# Mutating an antibody Fv against a Paenibacillus helix-turn-helix protein

The target was a helix-turn-helix domain-containing protein from Paenibacillus: MDFNEYTLHCKLDNILKEHGISVLKLSKEIGHRRTTIMELMHNTTMEKKKISAALIMKLCLYFDLSHNDLFEVRRKV

The starting Fv, numbered sequentially along each chain, was: VH: QVQLQQSGAELVKPGASVKLSCKASGYISSTSYVHWVKQRPGQGLEWIGEIITRMGVVNYNQIFEGKATLTVDKSSTTAYLQLSSLTSEDSAVYYCARVPISSPDKRYWGQGTSVTVSS VL: DIVMTQSPSSLTVTAGEKVTMTCKSSQSLYDSHVERNRLTWYQQIPGQPPKLLIYWGSERASGVPDRFTGSGSGTDFTLTISSVQAEDLAVYYCQNTVNLQYTFGVGTKLELK

The two are predicted to dock like this:
């Protein structure tokens, strides 16, 4: 298995669109920087990104989700 | 189904404080917003603020900062609106509305609590 | 602060007529990150709490008759009732949900002749 053929995808973009929750509102209510939230929405630099366990916990509690609802492994195109 | 029961009517004196309650019954396992709305007799709706259950973060309408305090109990089934330094301008009906985070198309409303401030 | 301007302040119509009312905001209500207009319409029958009609500018809430249509985007929004019924007598409020300051318009009162 070559791990470089895979990437971690964050589903936050679709979650925000489905719920209609603004980036500003989410940022304030979980206490996390808007730029980090936007990077997750756009899956920017995911191969090198360090995602804190605290941020994952906050997103899951906020949306009443498991980590499987928030992330999935995808094969690179 | 979620049902909201608001506390009874209040007759209070100027300068006092009052704490209104909004209790949810039924199944409420998810995070939700509780909004408070003021309506003076014969007048329009005025948004006071919102509190997200479980996190307890509050967003106030700026004109109600210092006047209104939003809280929730530990179980997140009862939300509170405290009004301080009451004046006749605080005489109104106060509505609560609960909005589940998972269902942004739903609003569960209380029937309103009348507050009358008289000297 | 976003100012919400509703017009007209009142309408008197005959049952079965088409009604149009407007809501204008001082700033755009479009959120490009979630691709939604953050505009909500409420109906309030006298003596009752408000009832959600339209969310995100054009989405009809569950149980709202299809004679109610929300349209517009950005700063200019319209609520249309295609054929007014007696039970539609109410005050209609628009509300913005941008920037954590959720201001209401002053309302449009709908009356029948």
């Amino acid at each position: 298995m070559d791990f470089n053929e895979y990437t971690l995808h964050c589903k936050l973009d679709n979650i925000l669109k489905e719920h209609g929750i603004s980036v500003l509102k989410l940022s304030k209510e979980i206490g996390h920087r808007r730029t980090t939230i936007m990077e997750l929405m756009h899956n920017t630099t995911m191969e090198k990104k360090k995602i804190s366990a605290a941020l994952i916990m906050k997103l899951c509690l906020y949306f009443d989700l498991s980590h499987n609802d928030l992330f999935e492994v995808r094969r690179k195109v | 189904q979620v049902q909201l029961q608001q506390s009874g009517a209040e007759l209070v004196k100027p300068g006092a404080s009052v704490k209104l309650s909004c209790k949810a019954s039924g199944y409420i396992s998810s995070t939700s917003y509780v909004h408070w709305v003021k309506q003076r007799p014969g007048q329009g709706l005025e948004w006071i603020g919102e509190i997200i259950t479980r996190m307890g973060v509050v967003n106030y309408n700026q004109i109600f900062e210092g006047k209104a305090t939003l809280t929730v109990d530990k179980s997140s089934t009862t939300a509170y609106l405290q009004l301080s330094s009451l004046t006749s301008e605080d005489s109104a009906v106060y509505y609560c509305a609960r909005v589940p985070i998972s269902s942004p198309d739903k609003r569960y409303w209380g029937q309103g609590t009348s507050v009358t401030v008289s000297s | 602060d976003i100012v919400m301007t509703q017009s007209p302040s009142s309408l008197t119509v005959t049952a079965g007529e088409k009604v149009t009312m407007t809501c204008k905001s001082s700033q755009s209500l479009y959120d490009s990150h979630v691709e939604r207009n953050r505009l909500t319409w409420y109906q309030q029958i006298p003596g009752q709490p408000p009832k959600l009609l339209i969310y995100w500018g054009s989405e009809r809430a569950s149980g709202v008759p299809d004679r109610f249509t929300g349209s517009g985007s950005g700063t200019d929004f319209t609520l249309t009732i295609s054929s007014v019924q007696a039970e539609d007598l109410a005050v209609y409020y628009c509300q913005n949900t941008v920037n954590l300051q959720y201001t209401f318009g002053v309302g449009t009162k709908l009356e029948l002749k």

All structures and outcomes here were computed predictions, and none was tested by experiment.

Trial 1. Heavy Y33L with heavy S102K was strongly disfavored by the calculation. Heavy Tyr33, in CDR-H1, had rested against target Lys25 and hydrogen-bonded to target Glu29 and Tyr62, while heavy Ser102, in CDR-H3, only grazed target His19. The mutant could not be placed reliably on the target. Leucine cannot make tyrosine's hydrogen bonds, a plausible cause, although neither mutation was tested alone.

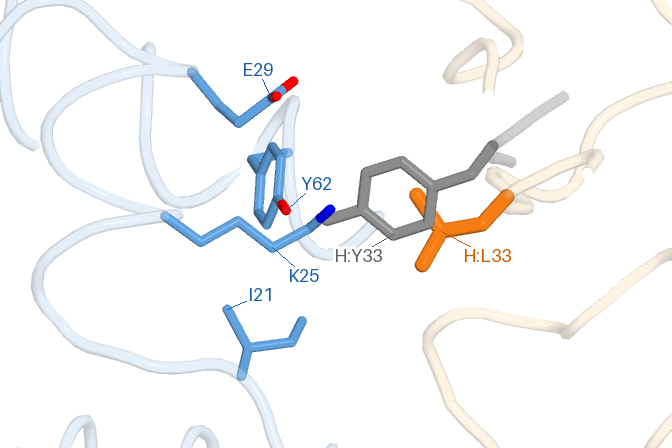
Heavy Y33L is shown near target Lys25, Glu29 and Tyr62, with the old side chain gray, the new one orange and target residues blue. The close-ups each come from a single predicted structure, whose polar contacts are dashed; a bond that most other predictions lack is treated as absent in the text.

Trial 2. Heavy Y33F with light Y102F was computed to be unfavorable. Each mutation removed just a hydroxyl group. Heavy Phe33 lay against target Ile21 and Lys25 without the bonds to target Glu29 and Tyr62. Light Phe102, in CDR-L3, lost the hydrogen bond to target Lys25 and found no lasting contact. This suggested that at least one hydroxyl mattered.

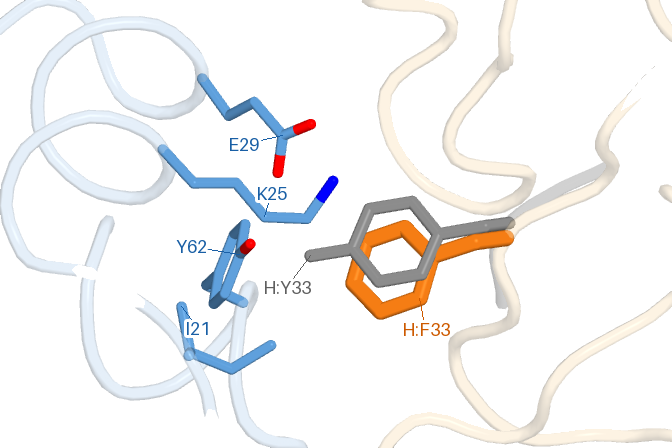
Heavy Y33F is shown with target Ile21, Lys25, Glu29 and Tyr62.

Trial 3. For heavy Y33L with heavy V57T, the predicted effect was negative. Heavy Val57, in CDR-H2, had contacted target Lys28 and Glu29. No dependable model emerged to show what threonine did there. Every pair that removed heavy Tyr33 had now fared worse, which pointed to that residue without isolating it.

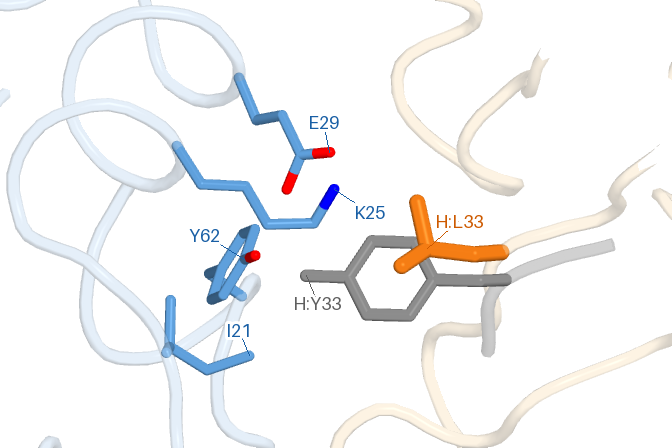
Heavy Y33L is shown with target Ile21, Lys25, Glu29 and Tyr62.

Trial 4. Light R38D was computed to be roughly neutral and was not kept. In CDR-L1, light Arg38 had hydrogen-bonded to the backbone of target Gly20 and leaned on target Ser22; aspartate scarcely reached that glycine. Elsewhere, heavy Ser30 gained a hydrogen bond to target Asp64, and heavy Val57 left target Lys28. The arginine's contacts were apparently dispensable, or their loss was offset.

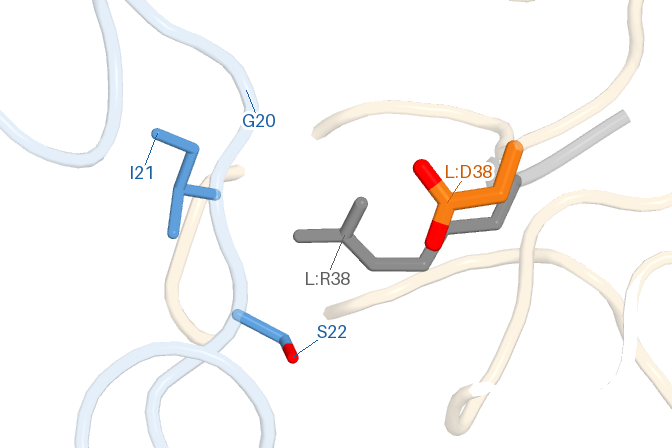
Light R38D is shown with target Gly20, Ile21 and Ser22.

Trial 5. Heavy I101G with light V34F was disfavored by the calculation. Heavy Ile101 had nestled against target Ile21 and Tyr62, and light Val34 against target Leu16 and Lys17. Glycine may have left a hydrophobic gap, or phenylalanine may have crowded the target helix, but the modelled complex was too uncertain to tell.

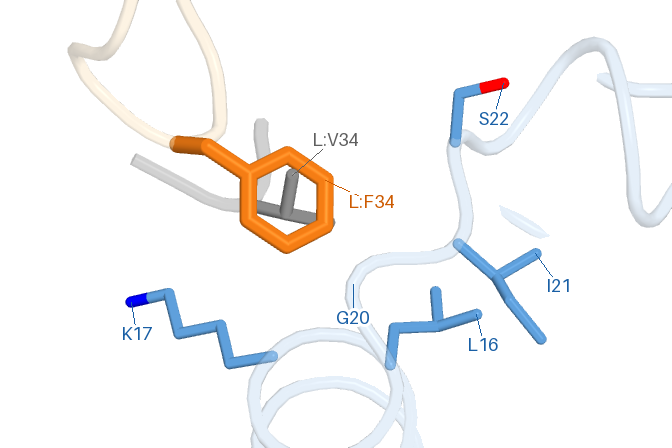
Light V34F is shown with target Leu16, Lys17 and Gly20 through Ser22.

Trial 6. Heavy T31F alone had a negative predicted effect. Heavy Thr31, in CDR-H1, had hydrogen-bonded to the backbone of target Leu61, and the mutant had no trustworthy binding geometry. The site probably suited a small polar side chain better than a large ring without a hydroxyl.

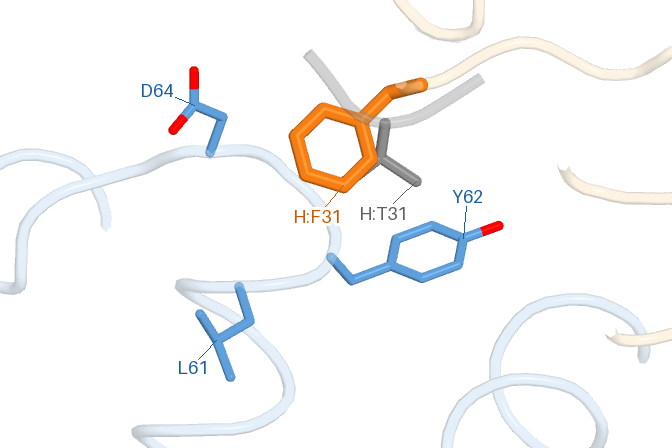
Heavy T31F is shown with target Leu61, Tyr62 and Asp64.

Trial 7. Heavy V57S was favored by the calculation, and this variant replaced the starting Fv as the working design. Where valine had merely rested against target Lys28 and Glu29, serine hydrogen-bonded to both, so a hydroxyl seemed the better match for this charged stretch of helix. Heavy Arg54 also gained a salt bridge to target Asp64, and heavy Glu50 no longer sat near the like charge of target Glu29, although heavy Asn59 lost its hold on target Lys28.

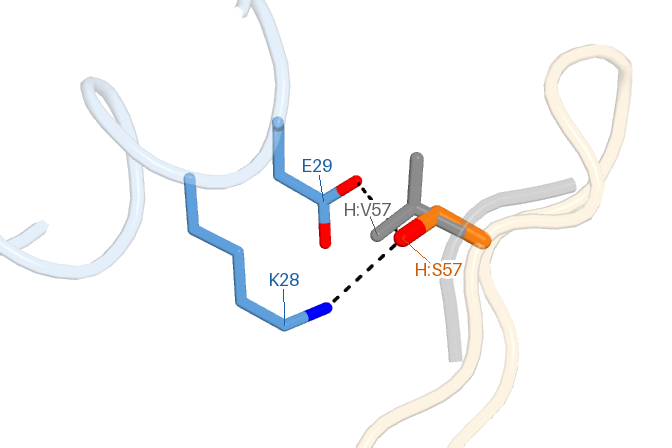
Heavy V57S is shown with target Lys28 and Glu29.

Trial 8. Heavy S57H with light W56F made little predicted difference, leaving the working design unchanged. Histidine hydrogen-bonded to both the side chain and backbone of target Glu29 but gave up target Lys28. In CDR-L2, phenylalanine kept tryptophan's contact with target Gly20 and lost target His19. The salt bridge from heavy Arg54 also disappeared, so gains and losses may have cancelled.

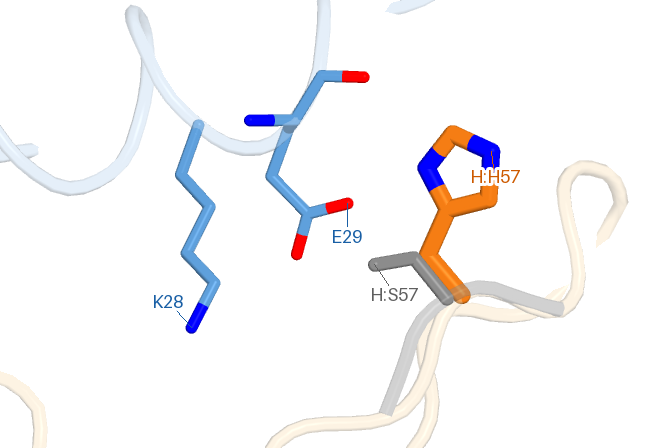
Heavy S57H is shown with target Lys28 and Glu29.

Trial 9. Heavy S102Y with light L100F was computed to be highly unfavorable. Light Leu100, in CDR-L3, had fitted against target Leu24, Lys25 and Lys28, whereas heavy Ser102 only brushed target His19. Either new ring might have been too bulky, but no reliable structure showed which.

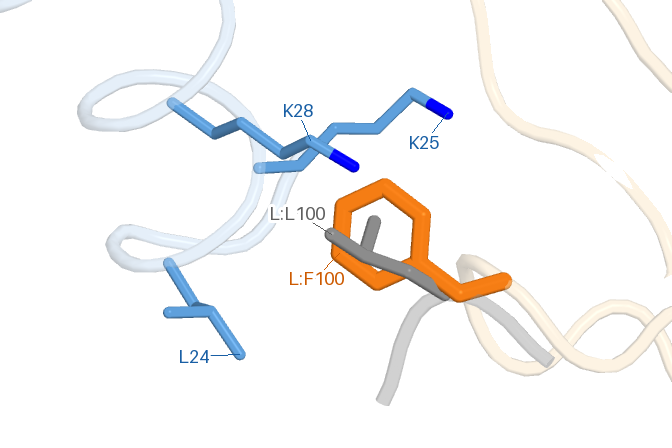
Light L100F is shown with target Leu24, Lys25 and Lys28.

Trial 10. The predicted effect of light R38K with light L100P was negative. Lysine preserved the hydrogen bond to the backbone of target Gly20, but proline kept none of leucine's steady contacts. Heavy Arg54 lost its salt bridge, and heavy Ser57 its bond to target Lys28. Since light position 38 had tolerated even aspartate, proline was the likelier cause.

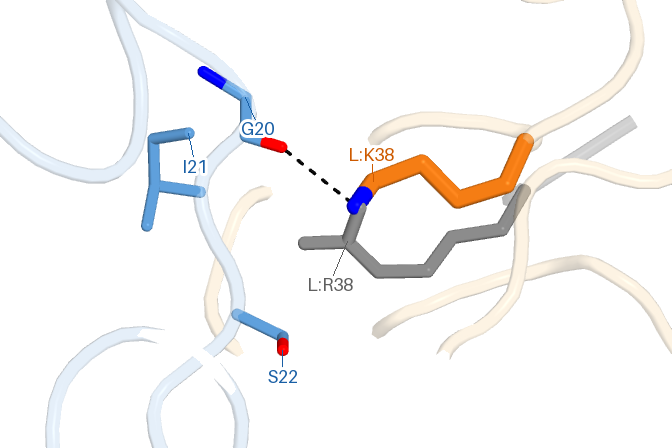
Light R38K is shown with target Gly20, Ile21 and Ser22.

Trial 11. Heavy S102K with light H33N was computed to be favorable, and both entered the working design. Much longer than serine, heavy Lys102 lay along target His19 and hydrogen-bonded to the backbone of target Phe63 and Asp64. Neighboring heavy Ile101 gained contact with target Phe63, while light Asn33 touched target Val23 as histidine had. The new contacts suggested that lysine drove the gain and, in hindsight, that heavy Y33L had been the liability in trial 1.

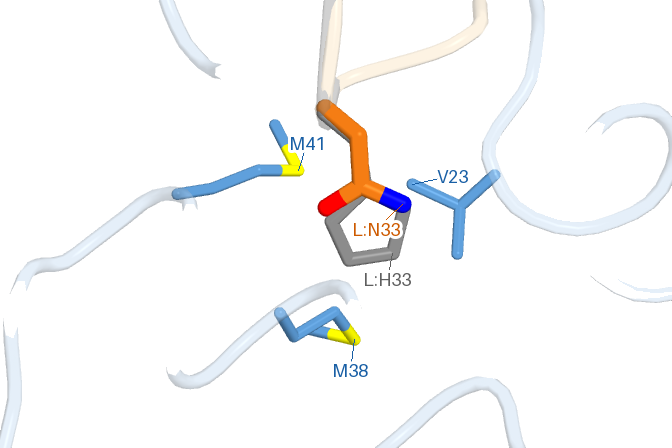
Light H33N is shown with target Val23, Met38 and Met41.

Trial 12. Heavy V58A with light L100Y was strongly disfavored by the calculation. No convincing arrangement of the complex emerged. Heavy Val58 had bonded to target Lys28 through its own backbone, which alanine could in principle still do. Suspicion therefore fell on the aromatic replacement of light Leu100 beside the target helix, as in trial 9.

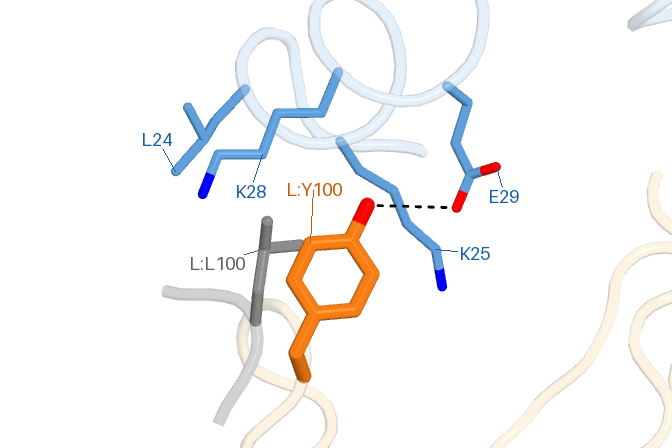
Light L100Y is shown with target Leu24, Lys25, Lys28 and Glu29.

Trial 13. Heavy T31S with heavy I52H had a positive predicted effect, and both were carried forward. Heavy Thr31 by then only skimmed the target, and heavy Ile52 lay against target Glu29 and Tyr62. Both replacements hydrogen-bonded to the backbone of target Tyr62, and heavy Arg54 gained a bond to that of target Leu61. Donors around this helix end, where carbonyls often lack partners, plausibly outweighed the bonds lost from heavy Ser57 to target Lys28 and from heavy Lys102 to target Phe63.

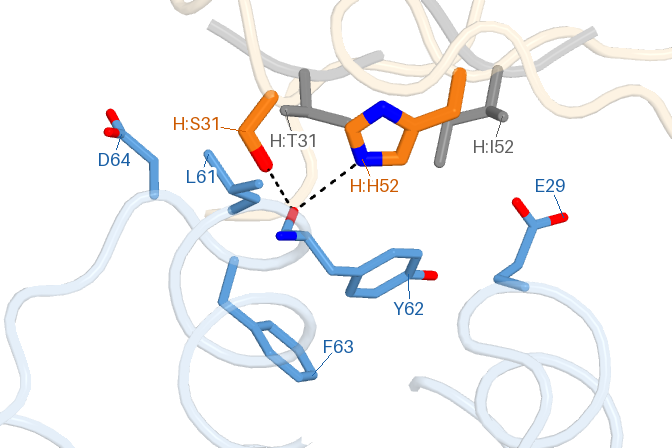
Heavy I52H and heavy T31S are shown with target Glu29 and Leu61 through Asp64.

Trial 14. Heavy M55L with light R36I was favored by the calculation and joined the working design. Leucine sat against target Tyr62 as methionine had. Isoleucine exchanged arginine's hydrogen bond to the backbone of target Lys17 for contact with target Gly20, and heavy Lys102 regained its bond to the backbone of target Phe63. Less flexible side chains may have helped, but the contacts did not clearly explain the gain.

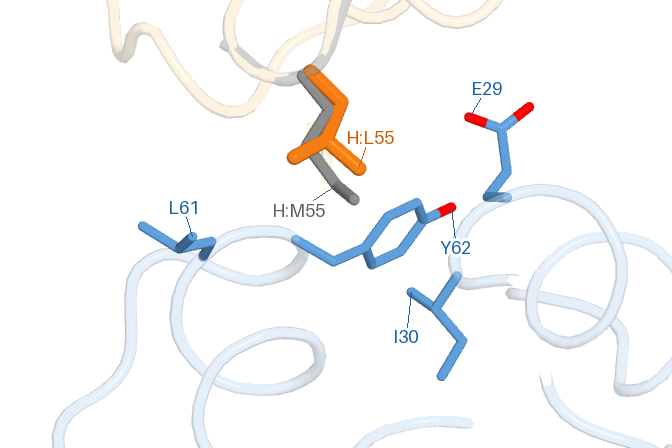
Heavy M55L is shown with target Glu29, Ile30, Leu61 and Tyr62.

Trial 15. Heavy S31F with heavy V58A was computed to be unfavorable. Phenylalanine pressed against target Leu61 and Asp64 but lost serine's bond to the backbone of target Tyr62, and heavy Arg54 lost its contacts with target Leu61. Heavy position 58 hardly touched target Lys28 before or after. Together with trial 6, this implicated the ring at heavy position 31.

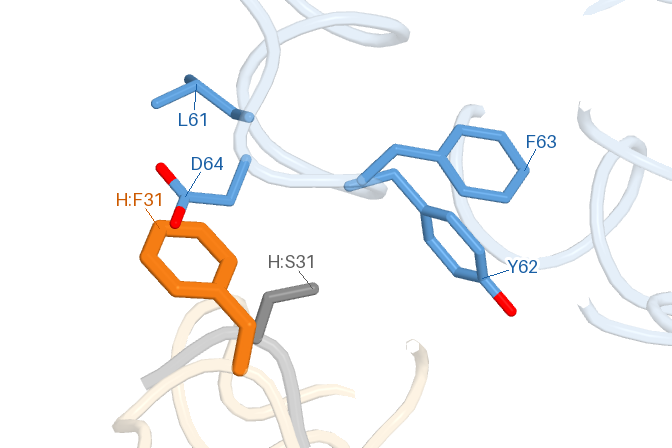
Heavy S31F is shown with target Leu61, Tyr62, Phe63 and Asp64.

The best design overall was the working design from trial 14: VH: QVQLQQSGAELVKPGASVKLSCKASGYISSSSYVHWVKQRPGQGLEWIGEIHTRLGSVNYNQIFEGKATLTVDKSSTTAYLQLSSLTSEDSAVYYCARVPIKSPDKRYWGQGTSVTVSS VL: DIVMTQSPSSLTVTAGEKVTMTCKSSQSLYDSNVEINRLTWYQQIPGQPPKLLIYWGSERASGVPDRFTGSGSGTDFTLTISSVQAEDLAVYYCQNTVNLQYTFGVGTKLELK

It carried heavy T31S, I52H, M55L, V57S and S102K, plus light H33N and R36I. The calculation strongly favored it over the starting Fv, and its interface was modelled with confidence.

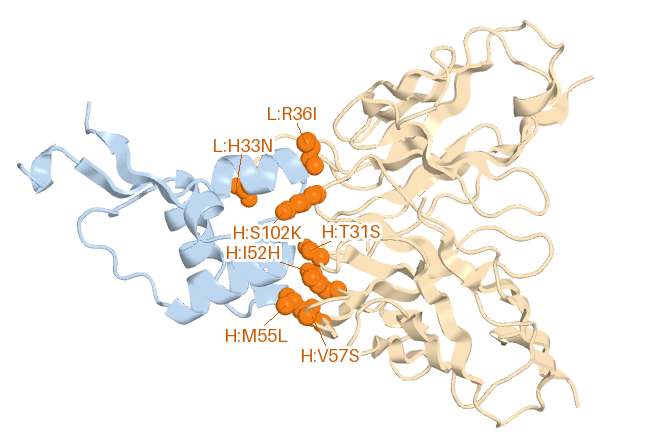
The final complex is shown with the target pale blue, the binder pale orange and side chains that differ from the start as orange spheres.

For this target, the predictions favored hydrogen-bond donors facing the backbone from target Leu61 to Asp64: heavy Ser31, His52, Arg54 and Lys102. They favored polar partners for target Lys25, Lys28 and Glu29, supplied by heavy Tyr33, Glu50, Ser57 and Asn59 and light Tyr102. Aliphatic side chains provided much of the packing, at heavy positions 55 and 101 and light positions 34, 36 and 100. The predictions argued against phenylalanine at heavy position 31 and, on the weaker evidence of paired mutations, against losing the two tyrosine hydroxyls, putting an aromatic residue or proline at light position 100, or combining heavy Gly101 with light Phe34.